A protein surface that sets a β-strand beside an α-helix poses a mixed chemical problem. Its nonpolar side chains invite burial, but its charged groups and exposed backbone give up water when covered and need partners in return. The target here, a PemK-like plasmid maintenance toxin from Pseudomonadota, presents such a site to a nanobody of 113 residues.

Target sequence: MLPTEPKVGWVFRYSYLWHWQHLEGREEGDKDRPALVLAIVETTEDGTPAVRVLPVTHTPPSDPGDAIEIPPATKRRLGLDDERSWIVLTESNRFVWPGPDVRPIDTETGYLGPLPPALFEEIKRRFVELARGQRHRATARSE

Starting nanobody sequence: QVQLQESGGGLVQPGGSLRLSCAASGTDIELNSMGWYRQAPGKERELVASILILGDTNYAESVEGRFTISRDNVKNTLYLQMNSLKPEDTAMYYCRDLDTRSWGQGTQVTVSS

Here is the predicted structure of the unmutated complex.
Amino acid sequence: MLPTEPKVGWVFRYSYLWHWQHLEGREEGDKDRPALVLAIVETTEDGTPAVRVLPVTHTPPSDPGDAIEIPPATKRRLGLDDERSWIVLTESNRFVWPGPDVRPIDTETGYLGPLPPALFEEIKRRFVELARGQRHRATARSE
Amino acid sequence: QVQLQESGGGLVQPGGSLRLSCAASGTDIELNSMGWYRQAPGKERELVASILILGDTNYAESVEGRFTISRDNVKNTLYLQMNSLKPEDTAMYYCRDLDTRSWGQGTQVTVSS
Repeated sequence: MLPTEPKVGWVFRYSYLWHWQHLEGREEGDKDRPALVLAIVETTEDGTPAVRVLPVTHTPPSDPGDAIEIPPATKRRLGLDDERSWIVLTESNRFVWPGPDVRPIDTETGYLGPLPPALFEEIKRRFVELARGQRHRATARSE
Repeated sequence: QVQLQESGGGLVQPGGSLRLSCAASGTDIELNSMGWYRQAPGKERELVASILILGDTNYAESVEGRFTISRDNVKNTLYLQMNSLKPEDTAMYYCRDLDTRSWGQGTQVTVSS
């Protein structure tokens, strides 16, 4: 099922478009992956929310400040694989929810589940620090 | 539980100023996208101003240049400074946490001679 409304702090499956793919003129990502709803970033006049989402990857960051590792217990609770995973802080996608790139999953909510609150607050804080240091790239997705 | 409490509304003459406050609990306004909405009699609620997680602000065209959204992260309080008020600004003003979709109770602003 598809998640009908954005849930800030929740993880879902999504065809994330990396910034380098965007710069090459691509409009679709290569595969679906876990992604985090970081924030609501706009509500249009008809009440439709726009969101900022962060990708999850198995690729360790070159700079430790560029990503936050998801703890193994959290990965198990979310039903993710047992390979190490990071939430990337240096880029995001922005789009009007839900858009064509959100992927259905077999859960009652359409989400994999929430992050622990303390982890999510740390992600938000480090994301803000990174963005204020101009080390963040946002990619707008077409509807 | 997110709770939002507006204050600072009142009666003011055209051209006057007011500062609305929204005290928040159960949410960290520094890290959430926040907004001010208003509803005039017989109209739908409309977005007036928003401040996003990175500090970017957005304003309705009708208030741009006259209203300023800001926040005090120590007090966990959102503000709306309203200058050069016009009769058209008369409405109930609401604070909203955009990330949790929580609303405050509203504070009335009335601009009339």

Each chain is numbered sequentially, so the nanobody's positions follow no antibody numbering scheme. Every structure and binding effect described here is computed, not measured.

The site comprises the target's strand from L38 to T43, its helix from E121 to R132, and a loop carrying E5, P6 and V8. At the outset, the nanobody's CDR1 reaches both helix and strand, CDR2 contributes the nonpolar run L52, I53 and L54, and CDR3 meets the strand and loop. Each step mutates the parent, meaning the best design so far, and is judged against it.

The first step, L98I in CDR3, leaves predicted binding about the same. The binder's leucine lies against target I40, and isoleucine keeps that contact while also reaching E42. Elsewhere, binder R101 stops packing against target E5. The two isomers seem to serve about equally well, and the parent keeps L98.

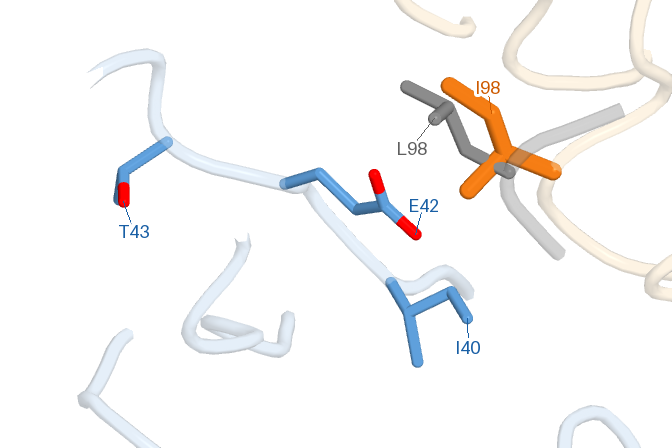
L98I beside target I40, E42 and T43, with the old side chain gray, the new one orange and the target's residues blue. Here and below, any dashes link polar atoms that lie close in one sampled model; the text counts only contacts that most of the models share.

S33A, in CDR1, gives a poorer predicted binder. The serine donates a hydrogen bond to the backbone of target I40, and the alanine variant cannot be placed on the target with confidence. Since alanine is serine without its hydroxyl, that bond is the likely loss. S33 stays.

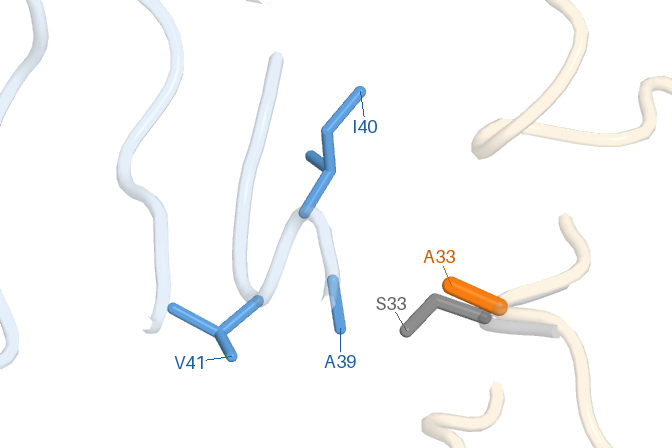
S33A with target A39, I40 and V41.

The pair L31H/D99K underperforms in silico. In the parent, L31 of CDR1 rests on target K124 and R125, whose long side chains offer nonpolar surface beneath their charged tips. D99 of CDR3 touches target V8 and A39 and hydrogen-bonds to the I40 backbone. The variant has no reliable pose. Either the more polar histidine or the charge reversal could be responsible, and both are discarded.

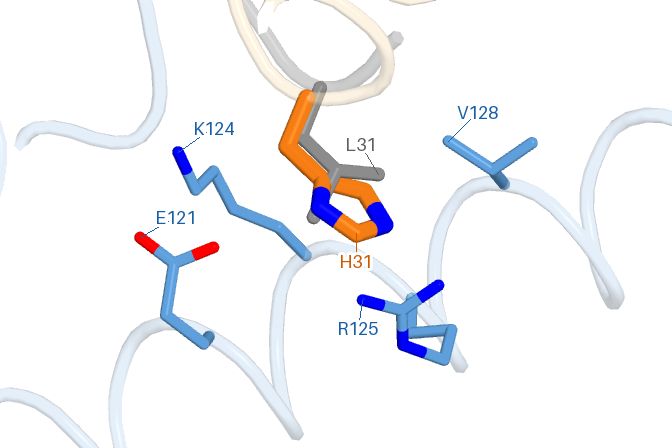
L31H laid onto the parent's pose, with target E121, K124, R125 and V128.

With L52F in CDR2, the design is a far better predicted binder. Leucine reaches only target V41, whereas phenylalanine spreads across I40, V41 and E42. The broad, flat ring probably covers strand surface that the smaller side chain left open to water. This variant becomes the parent.

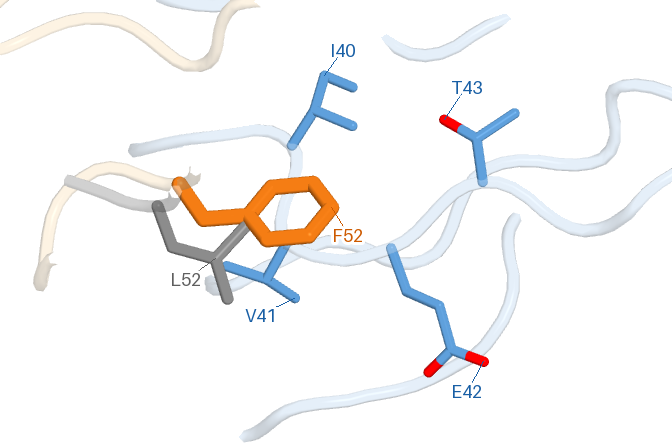
L52F with target I40, V41, E42 and T43.

At the same position, F52K is computed to be highly unfavorable. The ring's packing along target I40 to E42 gives way to an uncertain binding mode. Lysine might in principle pair with E42, but a slender, charged chain is presumably a poor cover for I40 and V41. Taken together, the three residues tried here suggest a preference for broad nonpolar surface, and F52 is retained.

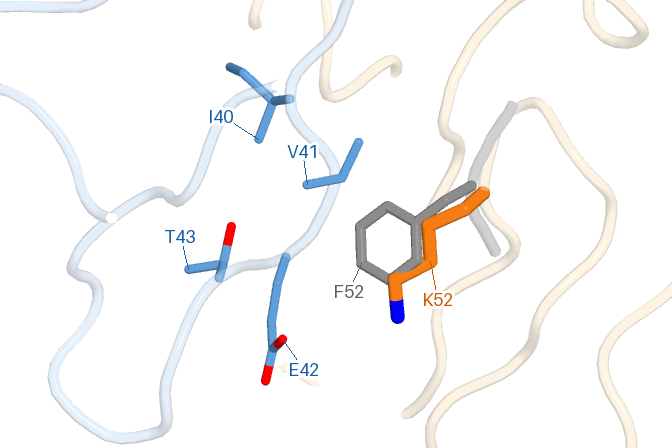
F52K with target I40, V41, E42 and T43.

S33Y is far inferior by the score. In the current parent, S33 both packs against target I40 and bonds to its backbone, while the tyrosine variant finds no dependable placement. Tyrosine has a hydroxyl too, but carries it at the far end of a bulky ring. The alanine and tyrosine results together imply that this position needs a hydroxyl close to the main chain, so serine remains.

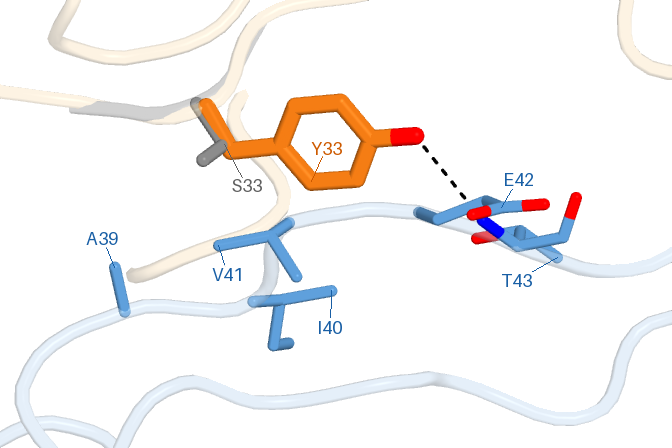
S33Y with the target strand from A39 to T43.

The next step, E30D/L54R, underperforms by a wide margin in silico. The parent's E30, in CDR1, forms a salt bridge with target R132, and its L54, in CDR2, sits on the helix residues F127, V128 and A131. No trustworthy pose emerges for the variant. Aspartate shortens the acid's reach, and arginine brings a charge to a nonpolar patch. The two effects cannot be separated, and neither mutation is kept.

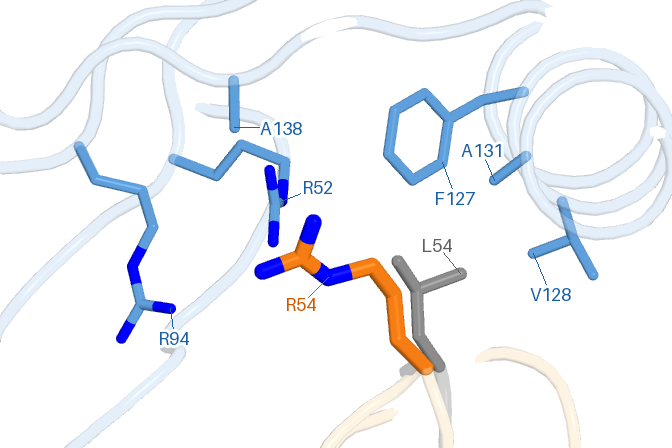
L54R laid onto the parent's pose, near target R52, F127, V128 and A131.

N32F/L54W yields a much poorer predicted binder. It removes the hydrogen bond from N32 in CDR1 to target K124 and replaces the leucine on F127, V128 and A131, leaving the complex without a well-defined model. Both new residues are large aromatics, so crowding is plausible at either position. Nonpolar character alone evidently does not guarantee a fit, and the parent stands.

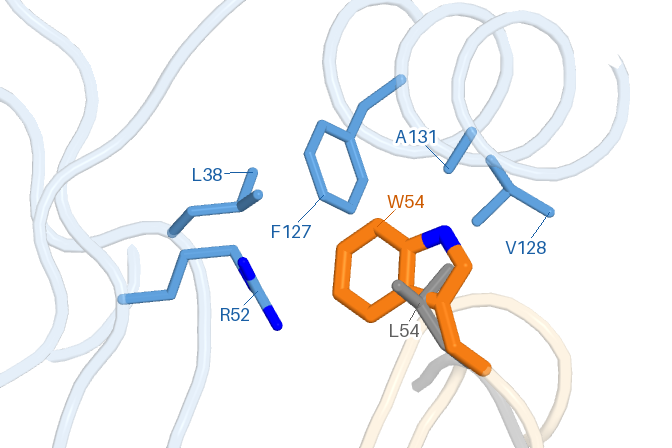
L54W laid onto the parent's pose, among target L38, R52, F127, V128 and A131.

The combination I53Q/D99Y is also computed to be strongly unfavorable. The parent's I53 spans strand and helix, touching target A39, F127 and V128, while D99 contacts V8 and bonds to the I40 backbone. The variant's orientation is unresolved. Glutamine would put an amide among nonpolar groups, and tyrosine would put a ring where a short acid meets the strand. Either could be costly, and both are dropped.

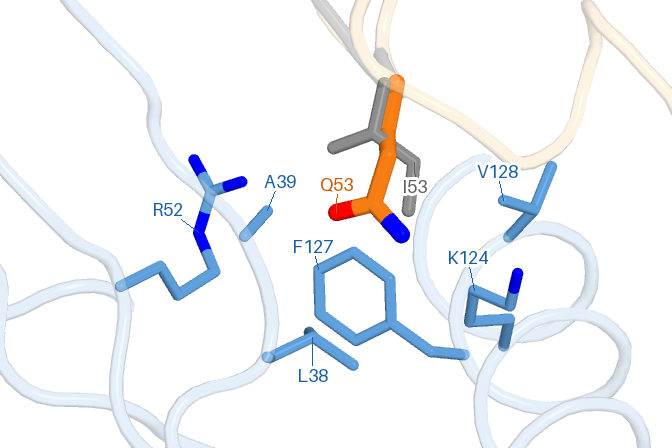
I53Q with target L38, A39, K124, F127 and V128.

D28T, in CDR1, outperforms the parent in silico. Although D28 formed a salt bridge with target R125 in the starting design, it has no persistent partner in the parent carrying F52. Threonine makes a hydrogen bond to target E121, and binder L31 gains packing against the same glutamate. A neutral hydroxyl can donate to a carboxylate that aspartate would repel, which may let the loop settle closer to the helix. T28 joins F52 in the new parent.

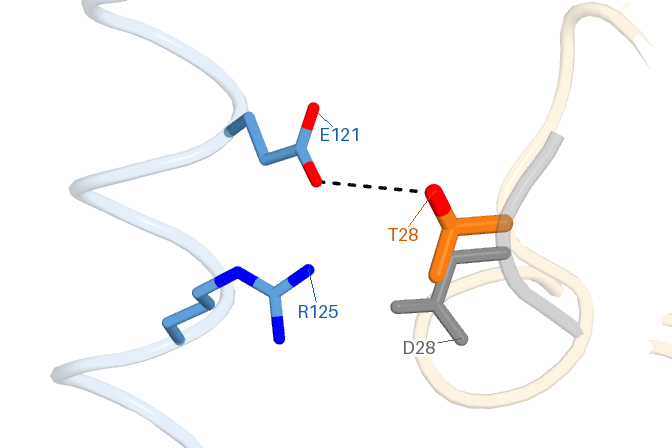
D28T with target E121 and R125.

N32G/R101P is inferior by the score. N32 loses its hydrogen bond to target K124. R101, in CDR3, gives up its packing and salt bridge with target E5 and its hydrogen bond to the P6 backbone. Neither replacement holds a steady contact, and binder R71 now lies near the like charge of target R132. Glycine and proline also alter backbone flexibility, so several causes are possible. The pair is set aside.

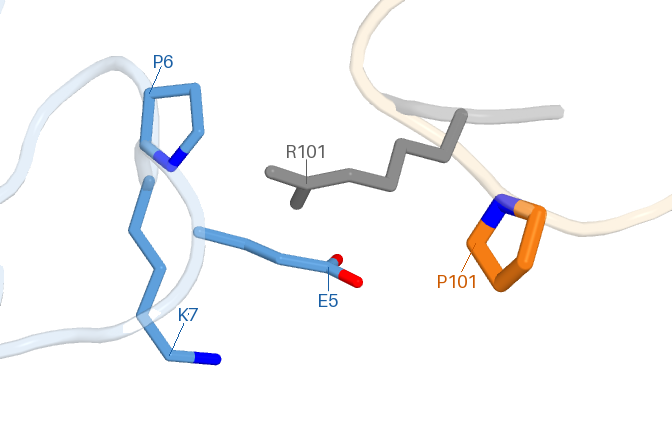
R101P with target E5, P6 and K7.

I53L/R101G makes no appreciable difference to predicted binding. Leucine at 53 keeps target A39, F127 and V128, but trades the isoleucine's contact with K124 for one with L38. Glycine at 101 abandons the arginine's interactions with E5 and P6. Those interactions may be worth little, as exposed salt bridges often are, or the repacking may offset their loss. The parent is unchanged.

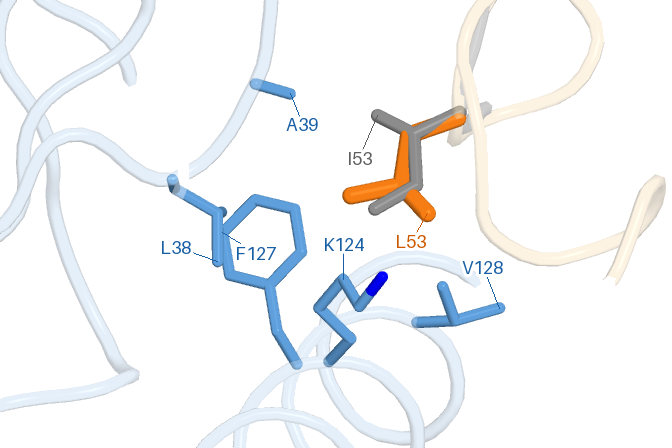
I53L with target L38, A39, K124, F127 and V128.

D56N/D99T is a far poorer predicted binder. Position 56, in CDR2, only grazes target V41 with either side chain. Threonine at 99 still touches target V8 but lacks the hydrogen bond to the I40 backbone. Packing is also lost between binder L31 and target E121, binder S33 and target I40, and binder R101 and target E5. This widespread loosening casts suspicion on D99T, although the pairing prevents a firm assignment. Both aspartates stay.

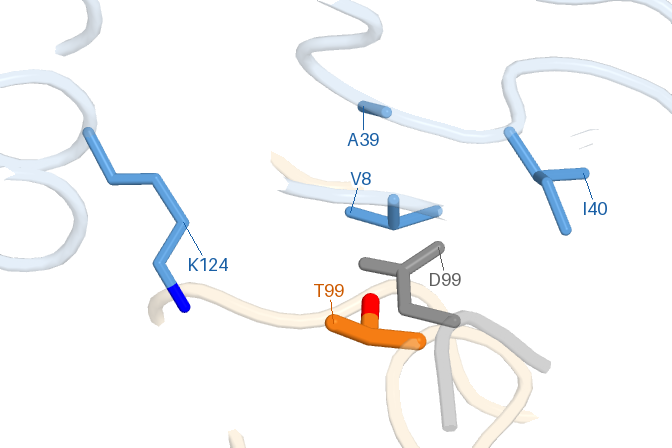
D99T with target V8, A39, I40 and K124.

N58K, in CDR2, is computed to be roughly neutral. Asparagine has no lasting contact with the target, whereas lysine forms a salt bridge with E42. The cost of desolvating the charges and restraining a flexible chain may cancel the attraction, so an added contact need not be a gain. N58 is kept.

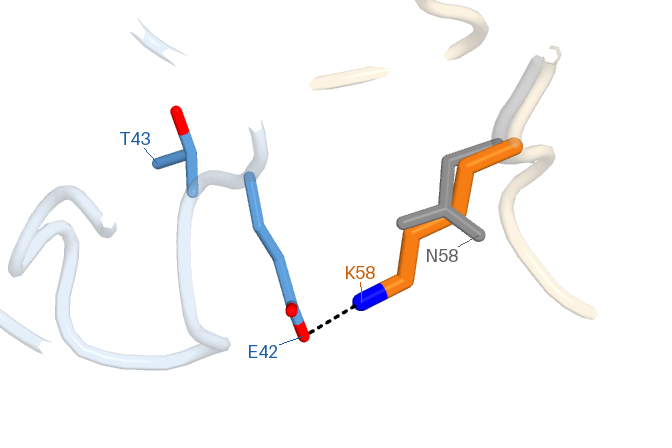
N58K with target E42 and T43.

D99L underperforms severely in silico. The aspartate's contact with target V8 and its bond to the I40 backbone give way to a complex that cannot be modelled with confidence. Here the mutation stands alone, so the loss belongs to position 99. Leucine is roughly similar in shape but has neither charge nor hydrogen-bonding groups, suggesting that the carboxylate is what matters. D99 remains.

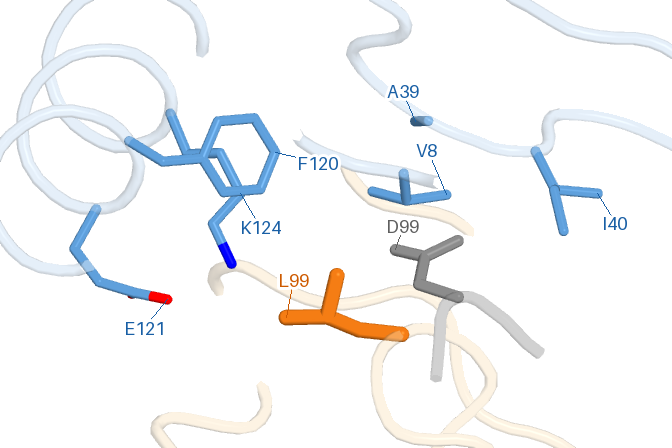
D99L with target V8, A39, I40, F120, E121 and K124.

N32S/I53L is superior by the score. Serine at 32 gives up the hydrogen bond to target K124 and has no steady contact, but the neighboring binder L31 gains a backbone hydrogen bond to that lysine. L53 again exchanges K124 for L38 while holding A39, F127 and V128, and binder L47 loses its contact with target T43. A smaller residue at 32 may let CDR1 adjust while leucine fits between strand and helix. Neither mutation is tested alone, so the credit is shared and both are carried forward.

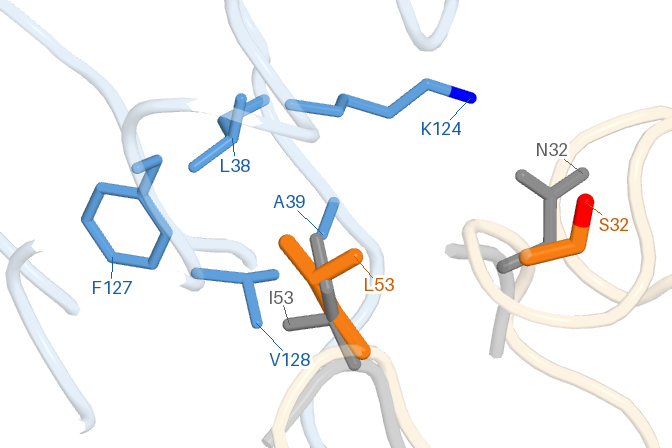
I53L, made together with N32S, with target L38, A39, K124, F127 and V128.

This variant, D28T/N32S/L52F/I53L, is the best design overall. It is a far better predicted binder than the starting nanobody, and its interface is modelled with confidence.

Final nanobody sequence: QVQLQESGGGLVQPGGSLRLSCAASGTTIELSSMGWYRQAPGKERELVASIFLLGDTNYAESVEGRFTISRDNVKNTLYLQMNSLKPEDTAMYYCRDLDTRSWGQGTQVTVSS

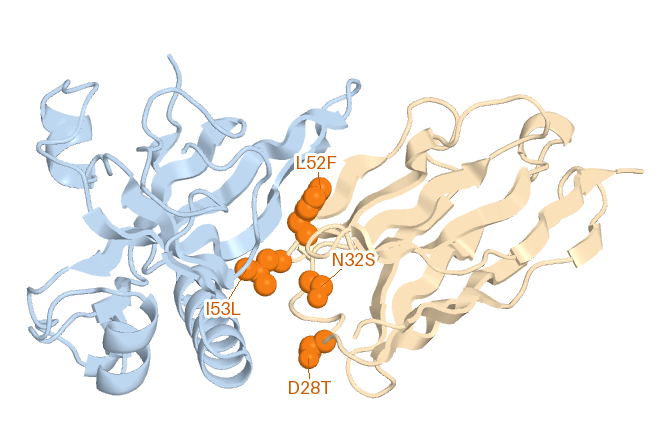
The whole final complex, with the target pale blue, the binder pale orange and the side chains that differ from the start shown as orange spheres.

For this target, the predictions favor a well-fitted nonpolar center supplied by CDR2. Binder position 52 wants a broad aromatic ring over target I40, V41 and E42, the largest single gain. Leucines at 53 and 54 cover target L38, A39, F127, V128 and A131. Beside the strand, the models favor a small hydroxyl at binder 33, bonded to the I40 backbone, and aspartate at 99. The final model shows D99 packing on V8 without its earlier backbone bond, so that bond may not fully explain the preference.

Along the helix, the favored arrangement has a neutral donor at binder 28 facing target E121, leucine at 31 across E121, K124 and R125, and serine at 32 in company with L53. Binder E30 pairs with target R125 and binder R101 with target E5, though neither is shown to be essential. The predictions argue against lysine at 52, removing or displacing the hydroxyl at 33, and replacing the acid at 99. Less certainly, because the evidence comes from paired mutations, they discourage polar residues at 31 and 53, charge at 54, and large aromatics at 32 or 54.